The surface covered by the binder lies mainly along two helices of the target, a bacterial plasmid stabilization system protein, and extends onto the neighbouring strands. Small aliphatic side chains line much of it, with basic and polar residues around the edges. The binder was a 93-residue miniprotein that presented two helices and an acidic N-terminal loop. All structures and effects on binding described here were computed, and none was measured.

Target sequence: MELKWTRKALADLARLHEFPAPVSRQAAARAVQALAKAPTILLSNPRIGEQLFQFAPREVRRILVAQYEVRYEIRDSVIYVLRLWHTREDRA

Starting binder sequence: GEEDEEDEYFSISKEELKKIFKILLNMFLDYIELVPEKDYKDILKFFMNIFDQLMEMIGIEDFDFDFSGFDFTKKNMRKVRKIFKKIKKKLFQ

The predicted pose of the binder on its target:
């Protein structure tokens, strides 16, 4: 099984870097540590996240990693990271 | 639902992807030395996967990043960081 990032998820990740950077470098480093574990967690147990049935028949799920929500889809033996948010961030 | 993600996917241009790439490369370079050695493998894999996909999306030829068997120490990670500084210079002057 393989993990891929959508363009939107990459934009989200870049936004998350800009969002915490004014607070402290150490807080930003902890955010990177937390988010970097998500691919390992998902590749080890792709269905660990809560399924979001409003996207049916697509298998879309979410997990919480530290203070971040990761929305992902399982399709054709590939995990697609769709979106990322900080849990206090306004979701689109 | 479904339309939201696909519409936003096509709205992000190659120029925006290049800006995103630079931001994420800076994220790696800025924070890797603040991370404990036990997490270096996960951090490197995380960024390598992202950078490979960004280069493909933008149309840049891949760099061969094979870190299998790599010893994830602070000394060796400083070498990796130096390599990515050179790549950043080549891609973004």

The first variant, Ile12Glu/Tyr31Val/Leu34Ile, altered the binder's loop and first helix. Ile12 had lain against target Arg7 and shared a backbone hydrogen bond with it, Tyr31 had covered target His17, Ala28, Ala29 and Val32, and Leu34 had met target Arg25 and Ala29. Predicted binding was essentially unchanged. Glu12 made no lasting contact, Val31 kept only Ala29 and Val32, and Ile34 added target Gln26. New polar links from binder Asp30 to target His17 and Arg25 may have offset the losses. The starting design was kept.

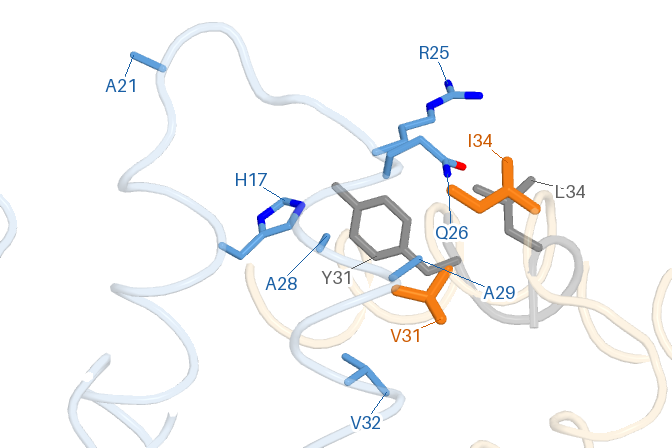
Tyr31Val and Leu34Ile near target His17, Arg25, Ala29 and Val32, with old side chains in gray, new ones in orange and target residues in blue. Dashes in these pictures mark polar contacts in a single prediction; the text follows the consensus of the predictions, so the two can differ.

Glu5Ile replaced a binder loop residue that formed salt bridges with target Arg58 and Arg71. The variant ranked about level with the starting design and was not adopted. Ile5 found no stable partner, suggesting that these peripheral charge pairs had contributed little.

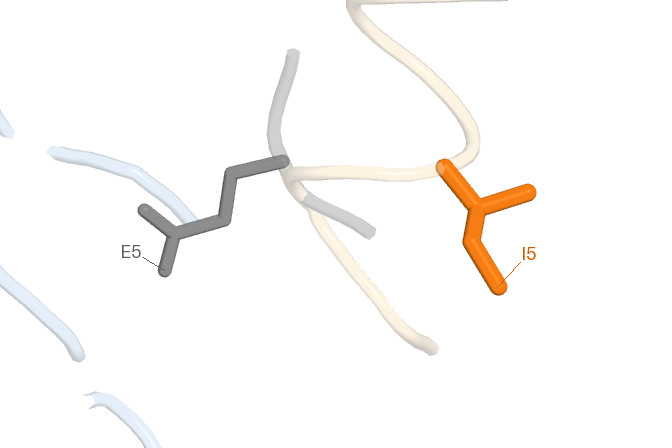
Glu5Ile, with the earlier binder superposed on the new pose and no target residue near enough to be drawn.

In the binder's second helix, Gln53Val exchanged a residue that hydrogen-bonded to the backbone of target Leu3 and Trp5 and rested against Lys4 and Trp5. The modelled interaction became much weaker. Val53 only grazed target Trp5 and Leu10, and the backbone bond from binder Ile12 to target Arg7 disappeared. A glutamine amide can satisfy the exposed backbone groups of a strand, whereas valine is short and has no polar group to offer, which probably explains the loss.

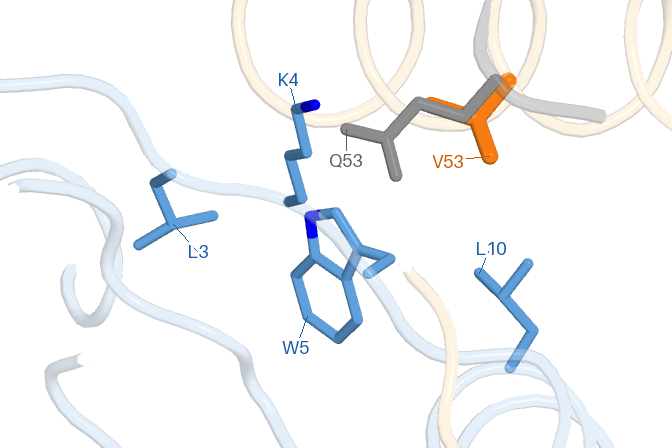
Gln53Val beside target Leu3, Lys4, Trp5 and Leu10.

Glu8Phe/Ile20Val/Phe46Tyr involved three separate parts of the binder. Loop residue Glu8 had no regular partner, Ile20 in the first helix touched target Leu10, Ala11 and Ala14, and Phe46 in the second sat among target Trp5, Leu13, Leu35, Ala36 and Pro39. Computed binding fell sharply. Phe8 reached target Thr6 and Val20 kept the same neighbours, but Tyr46 lost Leu13 and Pro39. A hydroxyl may be poorly accommodated in that nonpolar patch, although its effect was not separated from the other changes.

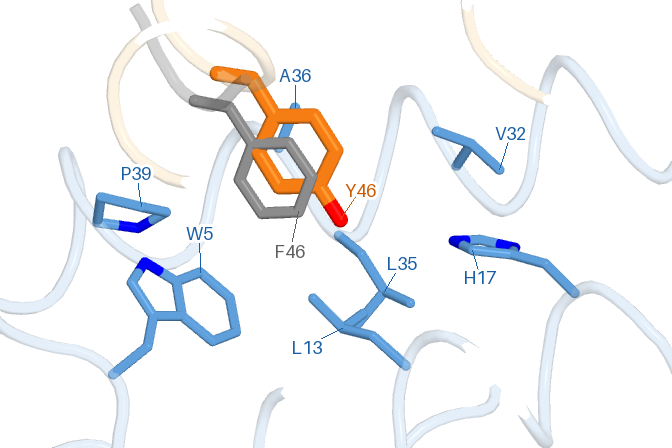
Phe46Tyr among target Trp5, Leu13, Leu35, Ala36 and Pro39.

Leu24Ile/Phe46Ile/Met57His altered the same phenylalanine, together with binder Leu24, which touched target Leu13 and Ala14, and binder Met57, which lay across target Arg7 and Leu10. This variant outperformed the starting design in silico and became the best design so far. Ile24 retained its neighbours, Ile46 moved to target Ala36, Lys37 and Thr40, and His57 formed hydrogen bonds involving the backbone at target Trp5 and Arg7. Binder Phe47 and Ile50 gained target Ala36 and Leu13, respectively. Both the added polar bonds and the repacking were plausible contributors, but no single change could be credited.

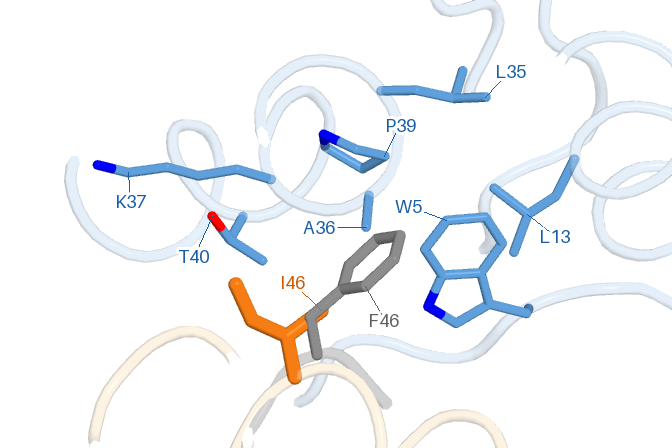
Phe46Ile with target Trp5, Leu13, Ala36, Lys37 and Thr40.

On this new background, Ile43Phe enlarged a residue in the binder's second helix that touched target Gln33. Predicted binding improved, and the change was carried forward. Phe43 reached target Val32 as well as Gln33, while binder Asp42 gained a salt bridge with target Lys37. The larger ring probably covered nonpolar surface that isoleucine had ceased to reach in the repacked interface.

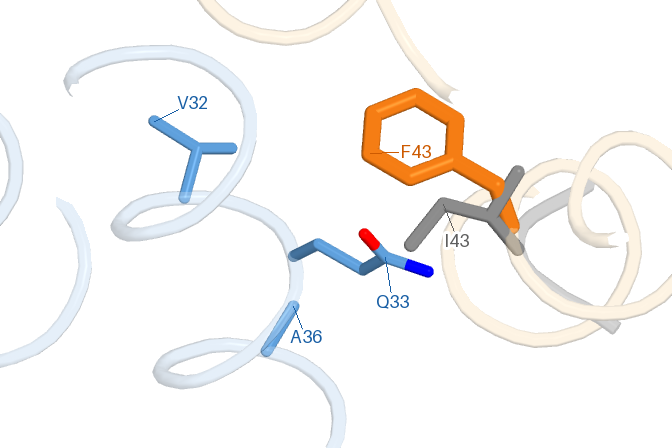
Ile43Phe next to target Val32, Gln33 and Ala36.

Met27Leu concerned a residue in the binder's first helix that bridged target Leu13, His17 and Val32. The variant ranked far worse than the best design so far. Leu27 had the same neighbours, but the binder shifted, and its loop residue Tyr9 lost the hold it had by then acquired on target Lys8 and Arg71. The flexible, unbranched methionine may fit between the target helices in a way that branched leucine cannot.

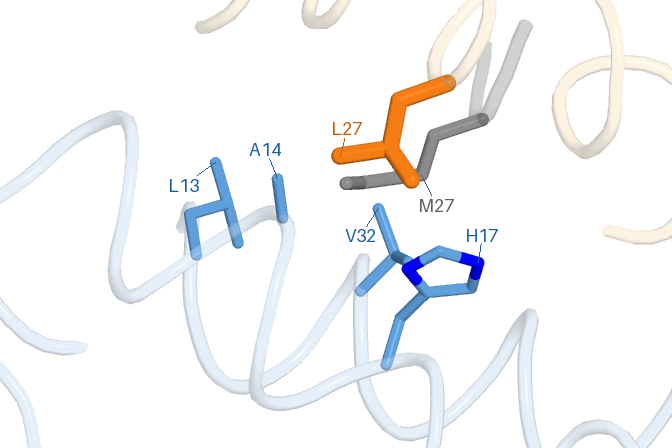
Met27Leu near target Leu13, Ala14, His17 and Val32.

Ile20Arg placed a charge where the binder's first helix met target Leu10 and Ala11. Computed binding stayed about the same, and isoleucine was retained. Arg20 lay along target Ala11 and Ala14 and hydrogen-bonded to the Ala11 backbone, while binder His57 lost its backbone bond to target Arg7. Arginine's aliphatic stem presumably supplied enough nonpolar contact, with its charged end remaining accessible to water.

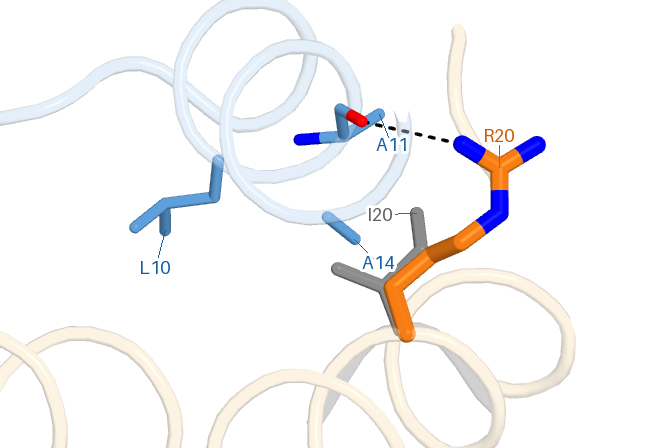
Ile20Arg alongside target Leu10, Ala11 and Ala14.

Leu54Val shortened a side chain in the binder's second helix that rested on target Leu10. The modelled interaction was neither appreciably stronger nor weaker. Val54 still reached Leu10, so a smaller aliphatic residue seemed sufficient, though the change was not kept.

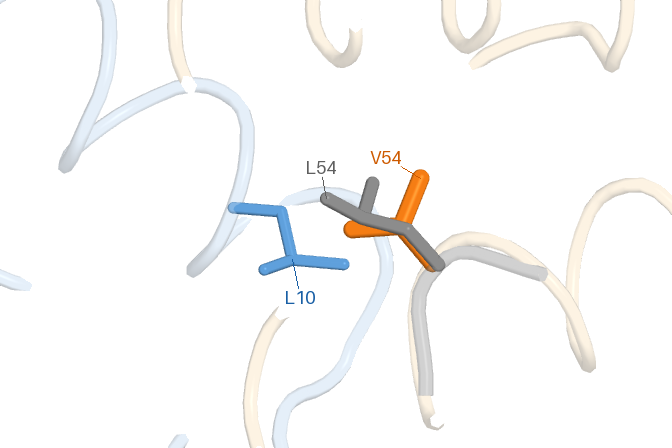
Leu54Val opposite target Leu10.

Phe10Leu/Asp42Asn/Phe47Tyr altered the binder residues that respectively touched target Thr6, paired with target Lys37, and covered target Val32 and Ala36. The combination underperformed in silico. Leu10 of the binder lost contact, neutral Asn42 only brushed Lys37, and Tyr47 traded Val32 for a hydrogen bond to target His17. Binder Tyr9 also loosened from target Thr6 and Lys8. The new bond apparently failed to compensate for these losses, whose individual costs were unresolved.

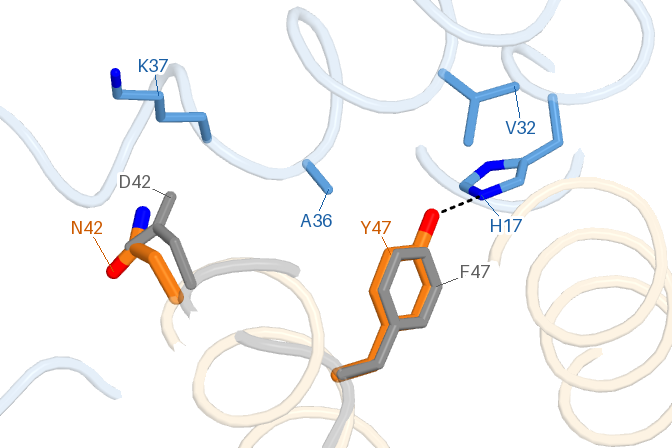
Phe47Tyr and Asp42Asn with target His17, Val32, Ala36 and Lys37.

Tyr31Trp enlarged the aromatic residue of the binder's first helix that lay over target Ala28, Ala29 and Val32. Predicted binding was reduced. Trp31 left that patch and hydrogen-bonded to target Gln33, and the salt bridge between binder Asp42 and target Lys37 was lost. Since valine had been tolerated here in an earlier combination, the site probably limited bulk more than it demanded a ring.

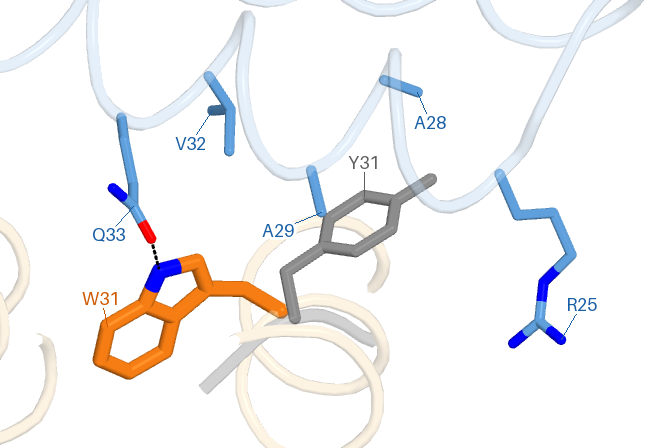
Tyr31Trp near target Ala28, Ala29, Val32 and Gln33.

Glu3Pro/Asp7Glu/Val35Ser was confined to the binder's loops. Glu3 had no consistent partner, Asp7 formed a salt bridge with target Arg58, and Val35 lightly touched target Ala29 and Gln33. Computed binding dropped steeply. None of the new residues held a contact, even though Glu7 preserved the charge, and binder Tyr9 lost target Lys8 and Arg71. A displaced N-terminal loop was a possible cause, but the responsible change could not be identified.

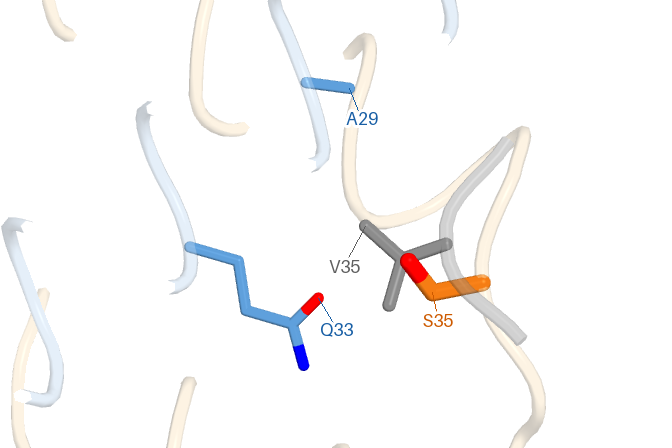
Val35Ser beside target Ala29 and Gln33.

Leu34Ile was then examined alone, at a position in the binder's first helix that now touched only target Arg25. It ranked about equal to the best design so far and was not retained. Ile34 extended its contacts to target Gln26 and Ala29, suggesting that extra coverage at this edge was worth little.

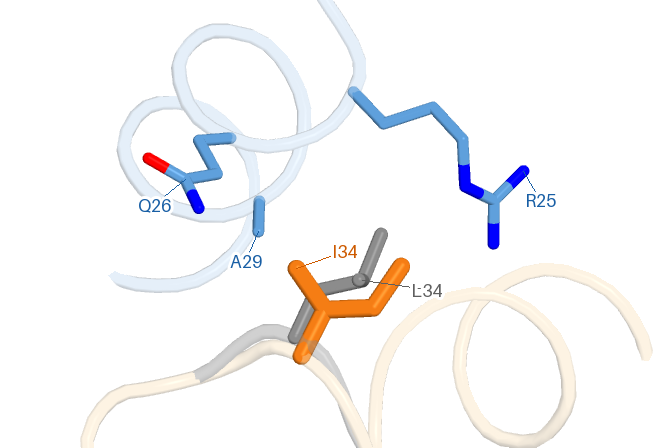
Leu34Ile with target Arg25, Gln26 and Ala29.

Asp7Tyr/Tyr9Leu/Phe43Tyr replaced the binder's partner for target Arg58, its ring over target Val32 and Gln33, and its Tyr9. That tyrosine had nestled among target Thr6, Lys8, Leu82 and Arg83, hydrogen-bonding to Arg71 and, backbone to backbone, to Arg7 and Lys8. The modelled interaction weakened. Tyr7 made no lasting contact, Leu9 merely skimmed target Arg7, and Tyr43 lost Val32. Removing so well connected a loop residue was a likely contributor, though all three changes gave up contacts.

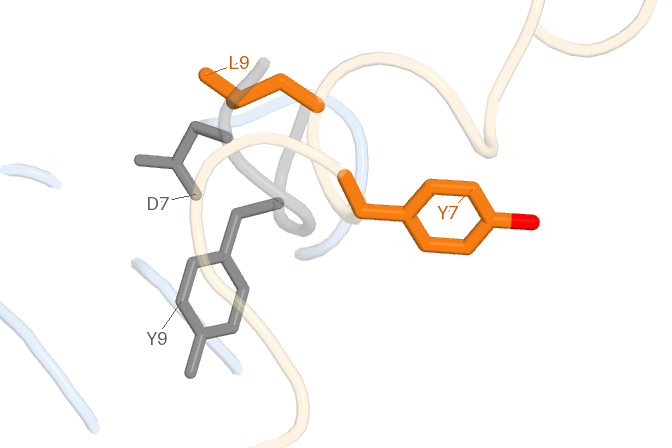
Tyr9Leu and Asp7Tyr, with the earlier binder superposed on the new pose and no target residue near enough to be drawn.

Phe47Leu substituted an aliphatic side chain for the ring in the binder's second helix that covered target Val32 and Ala36. Predicted binding was greatly reduced. Leu47 made only marginal contact with Ala36, and binder Tyr9 lost target Lys8, Arg71 and Arg83. Hydrophobicity alone seemed insufficient, perhaps because the ring's reach and shape helped to seat the binder.

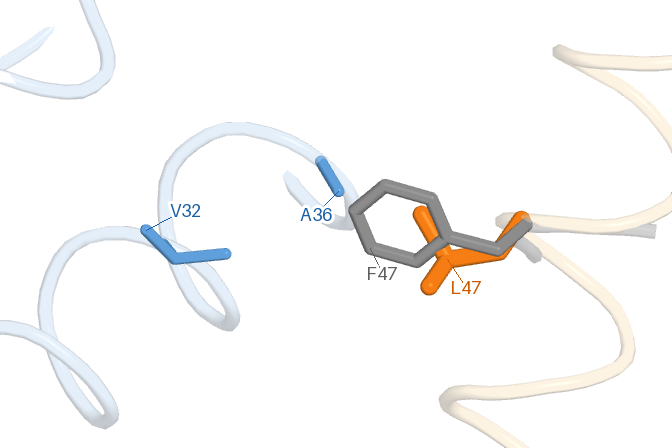
Phe47Leu facing target Val32 and Ala36.

Glu3Ile altered a residue near the binder's N terminus that had no persistent target contact. Computed binding hardly moved, and the change was set aside. Ile3 only grazed target Arg58 and Arg75, as might be expected for a position largely outside the interface.

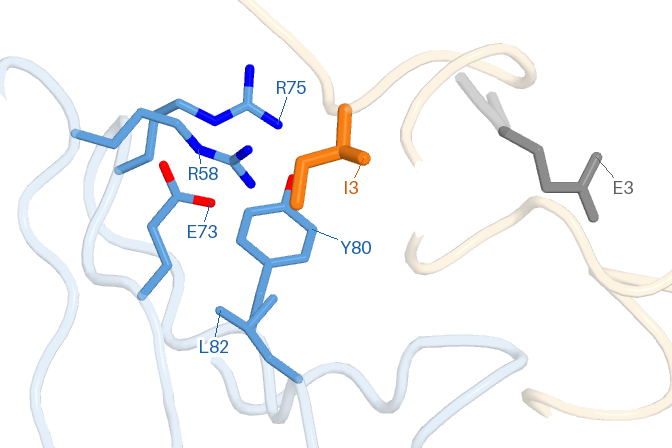
Glu3Ile near target Arg58, Glu73 and Arg75, with the earlier binder superposed on the new pose.

Asp30Asn neutralized a residue in the binder's first helix that shared a backbone hydrogen bond with target Arg25. The variant ranked worse. Asn30 kept that bond, while the distant binder Tyr9 lost target Thr6 and Lys8. Weaker attraction to the arginine was conceivable, but the local contacts did not explain the result.

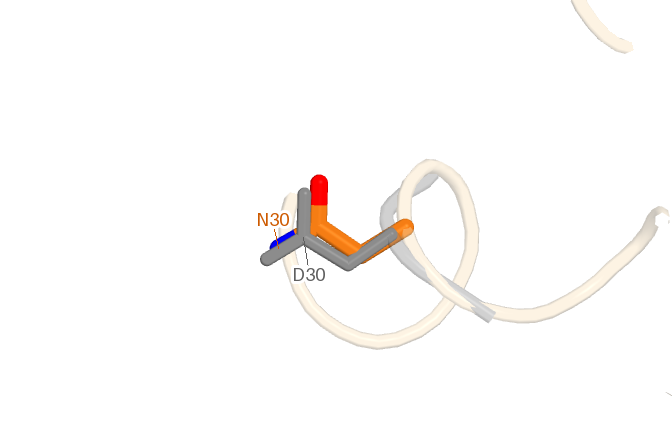
Asp30Asn, with no target residue near enough to be drawn.

Phe47Ser put a small polar residue in place of the binder's ring over target Val32 and Ala36. It underperformed the best design so far in silico. Ser47 made no stable contact, and the binder's loop lost contacts with target Thr6, Arg71 and Arg83. Every replacement at position 47 had lost Val32, consistent with a preference for phenylalanine, although the contacts did not show why serine cost less than leucine.

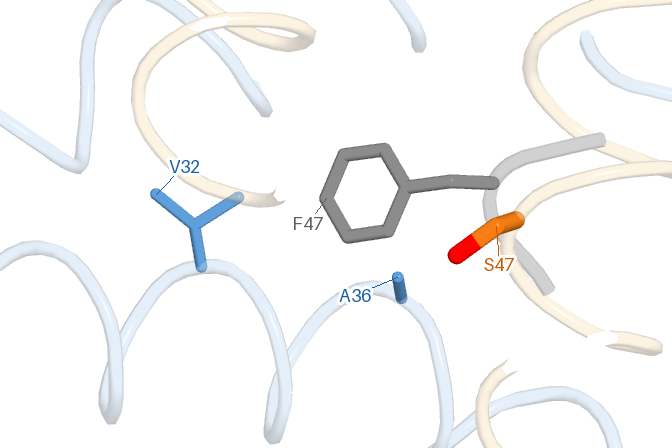
Phe47Ser facing target Val32 and Ala36.

The best design overall carried Leu24Ile/Ile43Phe/Phe46Ile/Met57His. It ranked far better than the starting design, and its interface was predicted with confidence.

Final binder sequence: GEEDEEDEYFSISKEELKKIFKIILNMFLDYIELVPEKDYKDFLKIFMNIFDQLMEHIGIEDFDFDFSGFDFTKKNMRKVRKIFKKIKKKLFQ

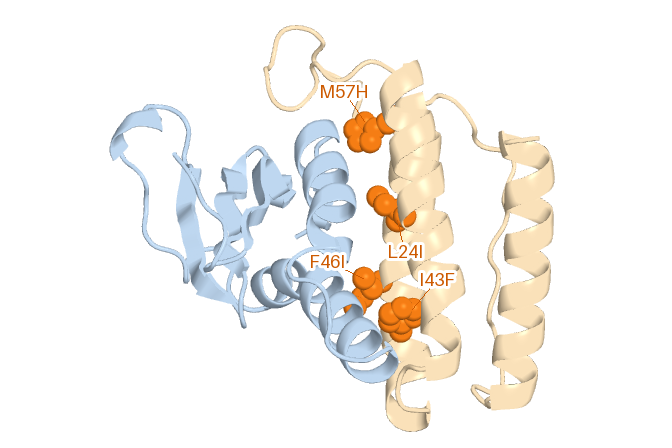
The final complex, with the target in pale blue, the binder in pale orange and side chains differing from the start as orange spheres.

The predictions favored a binder that covered the nonpolar face formed by target Leu10, Leu13, Ala14, Val32 and Ala36 with closely fitted side chains. Around Val32, this meant methionine at binder position 27, phenylalanine at 43 and 47, and a residue smaller than tryptophan at 31. At the target's N-terminal strand, the predictions favored glutamine at 53 to bond with the Leu3 and Trp5 backbone. Histidine at 57 added polar bonds nearby, but was supported only jointly with isoleucine at 24 and 46. Aspartate was preferred to asparagine at 30, and binder Tyr9 appeared worth preserving, since loss of its contacts accompanied many of the weaker predictions.

Binder positions 3, 5, 20, 34 and 54 tolerated the single changes tried, without predicted gain. The changes most clearly to be avoided, on these computations, were valine in place of the amide at 53 and leucine at 27 or 47, even though the latter two preserved hydrophobic character. Tyrosine at 43, 46 or 47 occurred only in poorer-ranking combinations and so warranted caution.